A binder for this site on the DUF7344 domain-containing protein from Halobacteriales faces a mixed chemical problem: the largely helical surface sets nonpolar leucines among acidic and basic side chains, and covering the former can mean stripping water from the latter.

Target sequence: MERPPASATMDLSLEDALDCLSNKRRRHTIDIVDASDEPLSLSAVAERVAARQYDVDRDAVTGKQRKAVYTGLYQAHMGKLTAVDAVAFDERAKVLEPAENTAGLAHTLRWLRTQFSGGQRERPRP

Starting nanobody: QVQLQESGGGLVQPGGSLRLSCAASGLTIGDNLVSWYRQAPGKERELVATTLSALGVIQYADSVKGRFTISRDNAKNTVSLQMNSLKPEDTAVYYCNLKYSDDYTSAKYWGQGTQVTVSS

Modelled complex:
Amino acid sequence: MERPPASATMDLSLEDALDCLSNKRRRHTIDIVDASDEPLSLSAVAERVAARQYDVDRDAVTGKQRKAVYTGLYQAHMGKLTAVDAVAFDERAKVLEPAENTAGLAHTLRWLRTQFSGGQRERPRP
Amino acid sequence: QVQLQESGGGLVQPGGSLRLSCAASGLTIGDNLVSWYRQAPGKERELVATTLSALGVIQYADSVKGRFTISRDNAKNTVSLQMNSLKPEDTAVYYCNLKYSDDYTSAKYWGQGTQVTVSS
């Protein structure tokens, strides 16, 4: 229970980390970018986030679902992700890749998920 | 349109208790990040307690651990701070903060603050 995240202390306040991790789409984005061996287009990230959010296989993600996730990520969430170095975003190319805190935040999420019975729930019940 | 309203502040003797409440209107608090901050005269605003229900996180400042309890009431759309064993050092204006986000929106909201005074 007491094992800290594998990453050393991030240069990131608790408040900023919790704010970043407070949204499901931002959490999915961090996991996806951390797991990727190569830079990902925002469209590719949006498809993968949509698959996770709607609990479907990637080939079942509709164009409407992917576009909706793309729009939300770009308009509401990318700024929060980049401000804390959770991902790096090339605005011109619309490409994401790991940044300074990607691995630490992804590890923190994995550690938090192991601290609750049942393991894989997005949100604990009150 | 969206508003946070704090209540429950006041004057109390050392060792006493107060219960602060933060009620939201214009949106549902849900699983979003809610925090209590305080600011004493001449000091920087500091985090007192925070809860992120989406990840099951509850954290307290070291100075209040064991004395303060943050809790959420979904039916009333409120977050409360139970403050026991109050000390003069707890004298401050207490602020509720909501960091709201959904699929398309991210916003921060602050209440107006409620004064807590712990004095003989």
């Amino acid at each position: 229970m007491e094992r800290p995240p594998a990453s050393a202390t991030m240069d990131l306040s608790l408040e900023d980390a919790l704010d970043c991790l407070s949204n499901k789409r931002r959490r999915h984005t961090i996991d996806i970018v951390d797991a990727s061996d190569e830079p990902l287009s925002l469209s590719a990230v949006a498809e993968r986030v949509a698959a996770r959010q709607y609990d479907v296989d990637r080939d079942a993600v509709t164009g409407k679902q992917r576009k909706a996730v793309y729009t939300g990520l770009y308009q509401a969430h990318m700024g929060k992700l980049t401000a804390v170095d959770a991902v790096a975003f090339d605005e011109r190319a619309k490409v994401l890749e790991p940044a300074e805190n990607t691995a630490g935040l992804a590890h923190t999420l994995r550690w938090l998920r192991t601290q609750f019975s049942g393991g894989q729930r997005e949100r604990p019940r009150p | 349109q969206v508003q946070l309203q704090e209540s429950g502040g006041g004057l109390v003797q050392p060792g006493g208790s107060l219960r602060l409440s933060c009620a939201a209107s214009g949106l549902t608090i849900g699983d979003n990040l809610v925090s209590w901050y305080r600011q004493a005269p001449g000091k920087e605003r500091e985090l007192v307690a925070t809860t992120l229900s989406a990840l099951g996180v509850i954290q307290y400042a070291d100075s209040v651990k064991g004395r303060f309890t943050i809790s959420r009431d979904n039916a009333k759309n409120t977050v409360s701070l139970q403050m026991n064993s109050l000390k003069p050092e707890d004298t401050a204006v207490y602020y509720c903060n909501l960091k709201y986000s959904d699929d398309y929106t991210s916003a921060k909201y602050w209440g107006q603050g409620t004064q807590v005074t712990v004095s003989s």

All structures here are computed rather than measured, as is every judgment of whether a substitution strengthens, weakens or maintains binding. Numbering is sequential along each chain and follows no antibody scheme. Substitutions are always in the binder, and each candidate is built on and compared with the reference, the best design so far.

## Candidate 1

S101->N, in CDR3, comes out behind in the prediction. Serine hydrogen-bonds to target N23, whereas the longer asparagine bonds to target S22 and R26. The new partners apparently do not compensate for the old one.

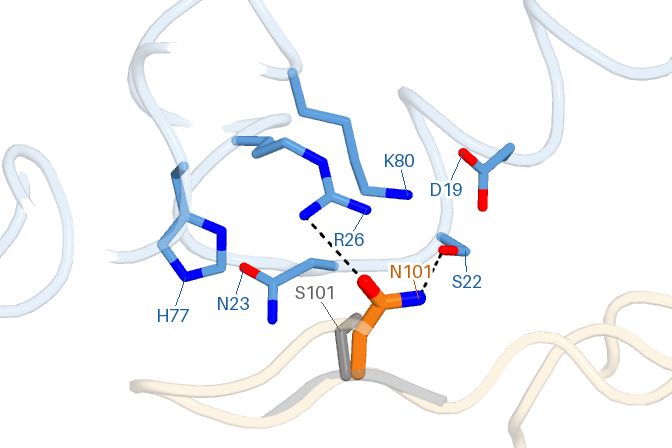
S101->N near target S22, N23 and R26, with the old side chain gray, the new one orange and target residues blue. Here and below, any dashes link polar atoms that lie close in one sampled model; the discussion ignores those that don't recur across predictions.

## Candidate 2

D103->T, in CDR3, is strongly disfavored by the calculation. Aspartate forms a salt bridge with target R25 and a hydrogen bond with Q53, alongside backbone hydrogen bonds to R25 and H77. The threonine variant cannot be placed reliably, plausibly because a neutral, branched side chain cannot sustain this network.

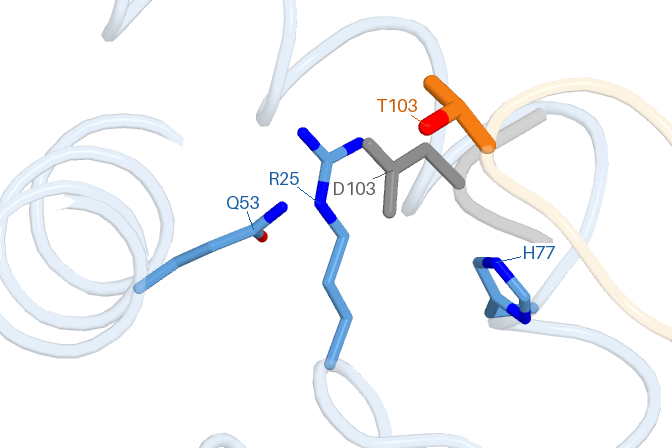
D103->T overlaid on the reference pose, near target R25, Q53 and H77.

## Candidate 3

D103->R underperforms badly in silico and yields no dependable binding mode. A long cation replaces the carboxylate paired with target R25, probably turning attraction into repulsion.

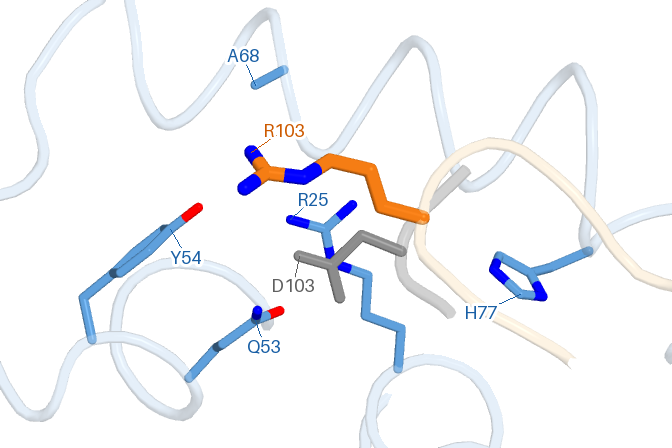
D103->R overlaid on the reference pose, near target R25, Q53 and Y54.

## Candidate 4

V57->T + Y104->W comes out far behind. In the reference, CDR2 V57 rests against target L18 and L112, and CDR3 Y104 against target A68 and G72. Threonine brings a hydroxyl to a nonpolar contact and tryptophan needs more room, but the complex is too uncertain to show which matters.

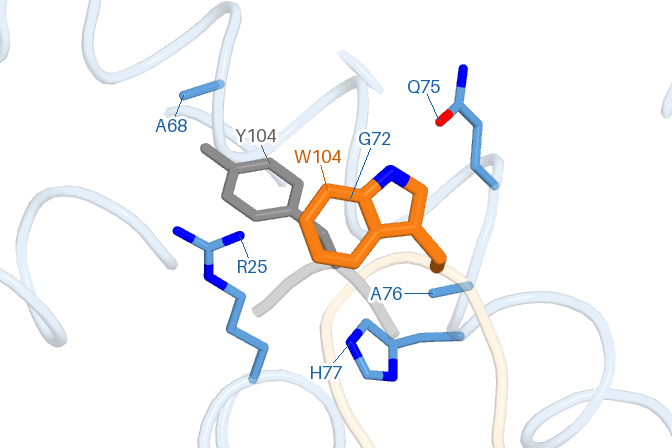
Y104->W overlaid on the reference pose, near target A68 and G72.

## Candidate 5

The calculation heavily disfavors A54->Y in CDR2. Alanine only grazes target R27, and the tyrosine variant has no credible placement. There may be too little space for an aromatic ring.

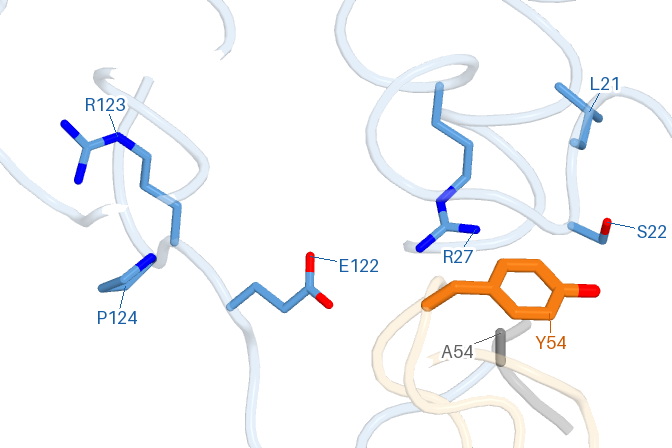
A54->Y near target L21, S22 and R27.

## Candidate 6

I29->L + Y104->D comes out about level, leaving the reference unchanged. Position 29, in CDR1, makes no persistent target contact with either side chain. Position 104 exchanges packing against target A68 and G72 for a salt bridge to R25, possibly an even trade.

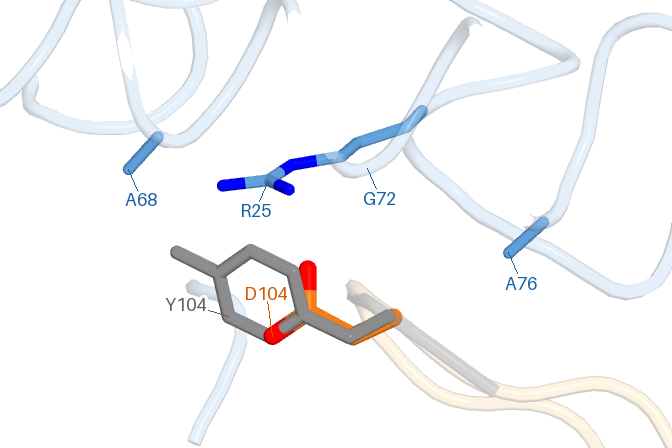
Y104->D near target R25, A68 and G72.

## Candidate 7

L55->K, in CDR2, falls far behind in the prediction. Leucine nestles against target L21, R27 and L109, while lysine leaves the binding mode unresolved. Burying a positive charge among leucines and beside an arginine is probably costly.

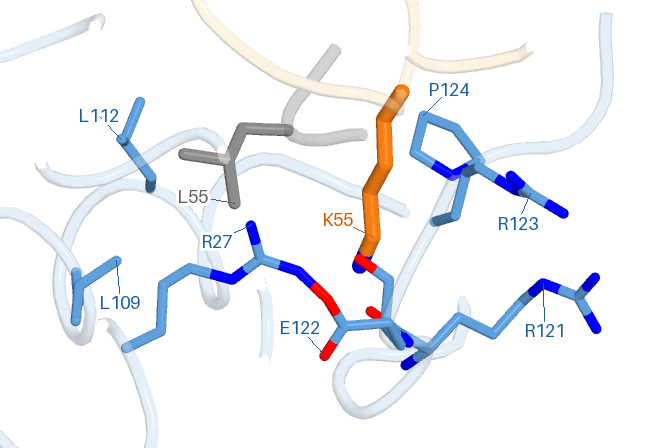
L55->K overlaid on the reference pose, near target R27, L109 and L112.

## Candidate 8

D103->I is strongly disfavored, and no reliable complex emerges. Isoleucine can neither pair with target R25 nor hydrogen-bond through its side chain to Q53. Polar, basic and nonpolar replacements all fare poorly, pointing to a need for the carboxylate.

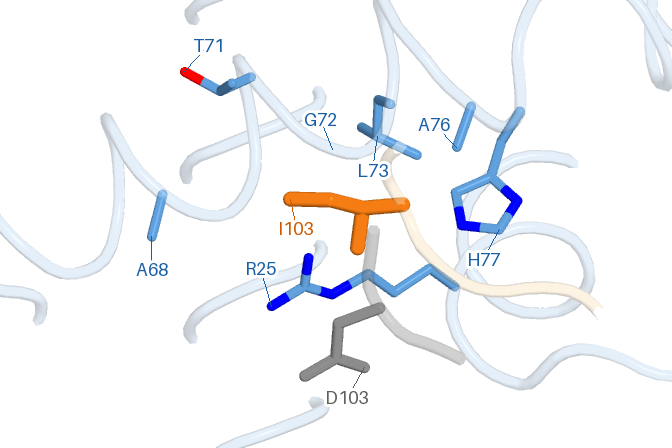
D103->I overlaid on the reference pose, near target R25 and H77.

## Candidate 9

G56->R, in CDR2, comes out ahead in the prediction and enters the reference. Glycine scarcely reaches target F116, whereas arginine lies against it. The gain may reflect this added packing or a less flexible loop, since no salt bridge appears.

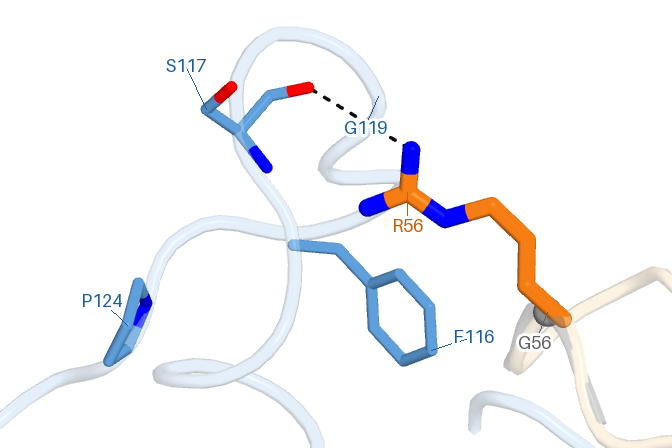
G56->R near target F116 and S117.

## Candidate 10

L33->T + T105->L underperforms by a wide margin. CDR1 L33 ordinarily covers target L18 and D19, while CDR3 T105 only brushes target A76 and H77. Lost leucine packing could explain why the variant has no convincing placement, but added bulk at 105 cannot be excluded.

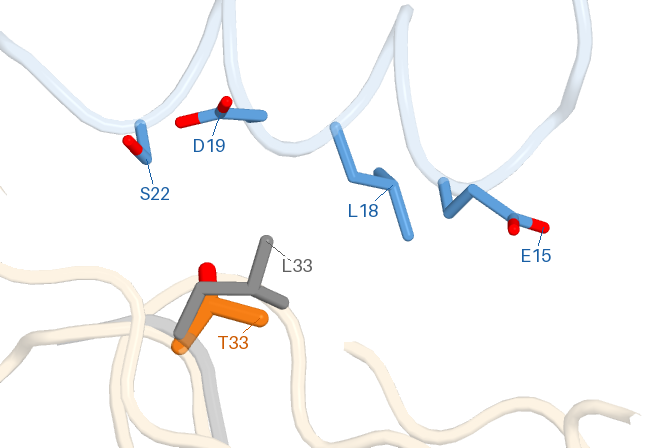
L33->T overlaid on the reference pose, near target L18 and D19.

## Candidate 11

L55->M is heavily disfavored by the calculation. The reference leucine fits among target L21, R27, L109 and L112, and methionine, though also nonpolar, gives no trustworthy complex. This pocket seems to select for leucine's branched shape as well as its hydrophobicity.

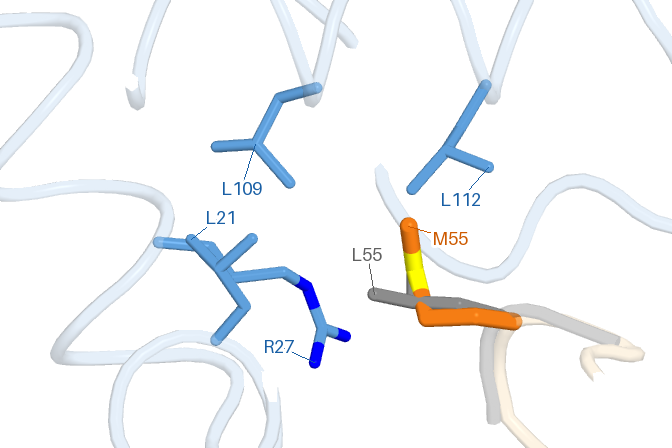
L55->M overlaid on the reference pose, near target L21, L109 and L112.

## Candidate 12

S106->D, in CDR3, outperforms the reference in silico and is carried forward. Aspartate keeps serine's packing against target K80 and adds salt bridges to target R26 and K80. A like-charge approach between binder K108 and target K80 also disappears. These gains apparently outweigh placing the new carboxylate near target D19.

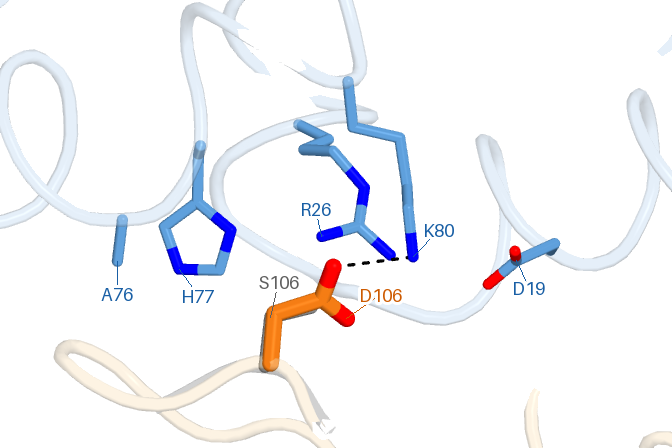
S106->D near target D19, R26 and K80.

## Candidate 13

I29->L alone leaves the prediction essentially unchanged and is not retained. Neither isomer steadily engages the target, so moving the side chain's branch presumably matters little.

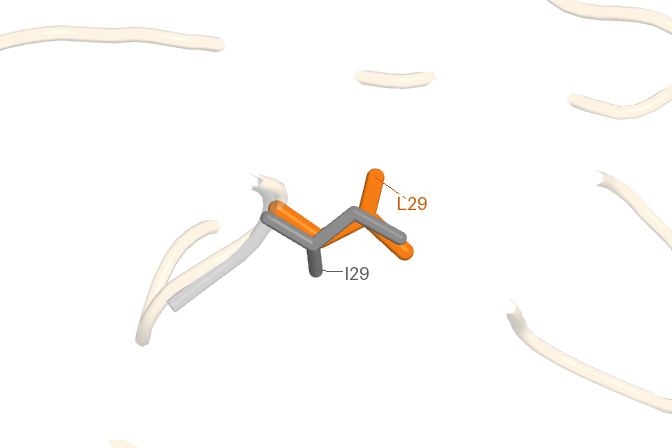
I29->L, with no target residue close enough to draw.

## Candidate 14

L55->E comes out far behind, without a well-defined complex. Glutamate would put a charge among target L21, L109 and L112, and nearby R27 evidently offers no rescue. As with lysine and methionine, losing leucine's fit is the likely cause.

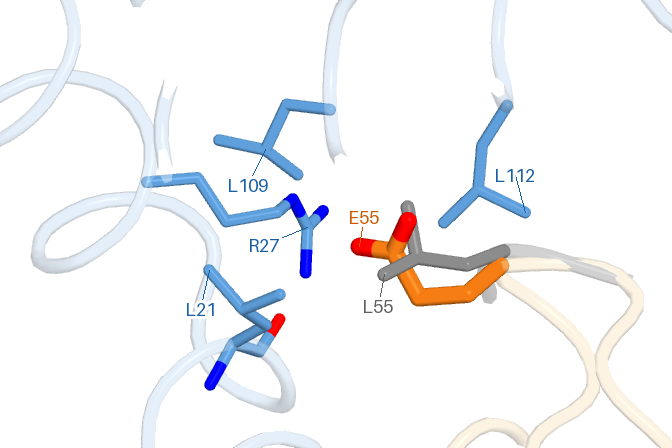
L55->E overlaid on the reference pose, near target L21, R27 and L109.

## Candidate 15

T105->H + D106->N is favored by the calculation and becomes the reference. Histidine touches target A76 only lightly and loses threonine's marginal contact with H77. Asparagine gives up the salt bridges but still lies against target K80, and hydrogen-bonds to target R26 and the A76 backbone. Binder S101 also gains a hydrogen bond to R26. A neutral amide may preserve polar contacts while relieving repulsion from target D19, although neither substitution's contribution is isolated.

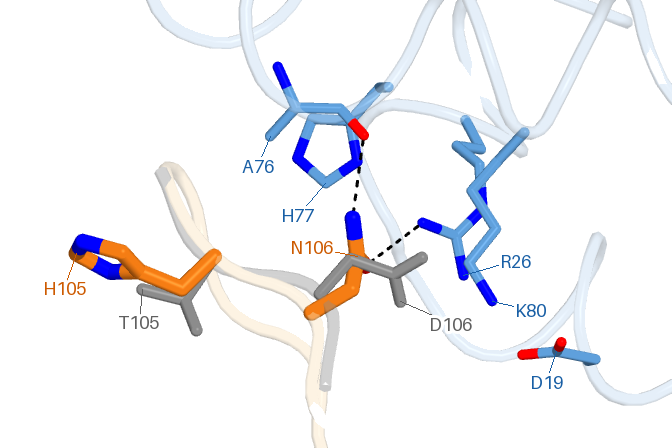
T105->H + D106->N near target D19, R26, A76 and K80.

## Candidate 16

V57->I roughly ties with the reference, so valine stays. Both side chains meet target L18 and L112, and the extra carbon finds no new partner.

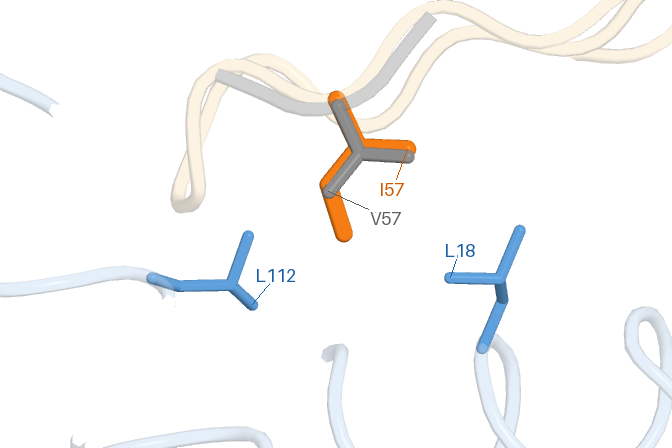
V57->I near target L18 and L112.

## Candidate 17

R56->K + D102->R underperforms severely in silico. In the reference, R56 leans on target F116, and CDR3 D102 makes backbone hydrogen bonds with target N23 and H77. The variant's placement is uncertain. Charge reversal near the target's basic residues is the more drastic change and may disturb the loop, but the pair does not establish this.

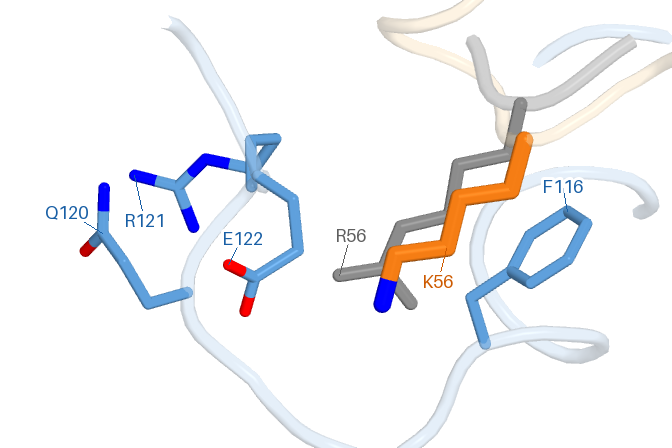
R56->K overlaid on the reference pose, near target F116 and R121.

## Candidate 18

R56->A comes out about even in the prediction, and arginine is kept. Alanine still contacts target F116, suggesting that the earlier gain over glycine requires neither a long side chain nor a positive charge.

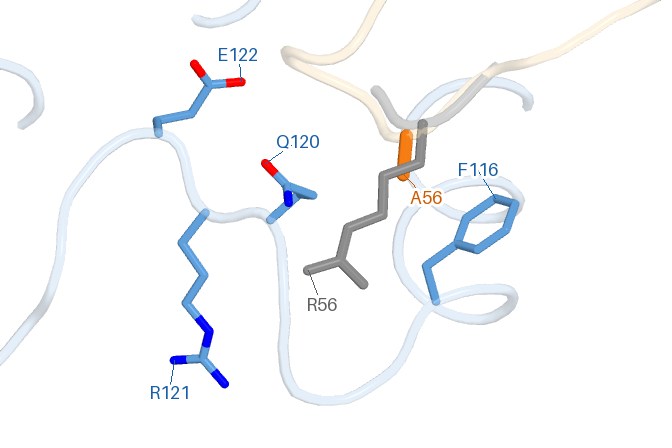
R56->A near target F116 and Q120.

## The resulting interface

The best design is candidate 15, which carries G56->R + T105->H + S106->N relative to the start. It comes out far ahead of the starting nanobody in the prediction, with a confidently modelled interface.

Final sequence: QVQLQESGGGLVQPGGSLRLSCAASGLTIGDNLVSWYRQAPGKERELVATTLSALRVIQYADSVKGRFTISRDNAKNTVSLQMNSLKPEDTAVYYCNLKYSDDYHNAKYWGQGTQVTVSS

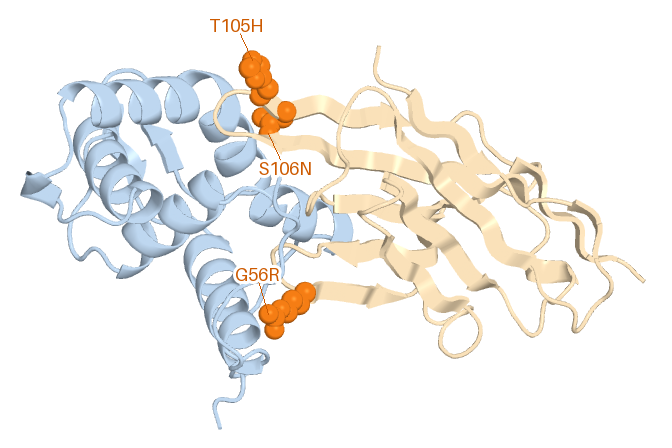
The final complex, with the target pale blue, the binder pale orange and side chains that differ from the start as orange spheres.

The predictions favor a binder that joins a fitted nonpolar patch to a polar CDR3 network. The clearest preferences are for leucine at 55, among target L21, L109 and L112, and aspartate at 103, paired with target R25 and Q53. Around these, they favor valine or isoleucine at 57, arginine or alanine at 56 against target F116, and serine at 101 for target N23. At 106, a partner for target R26 and K80 is favored: aspartate improves on serine, and asparagine together with H105 does better still.

The calculations argue against replacing binder L55, even with methionine, removing the carboxylate at 103, or placing a large ring at 54. Binder L33 and D102 also seem best preserved, although the evidence for them comes only from paired substitutions.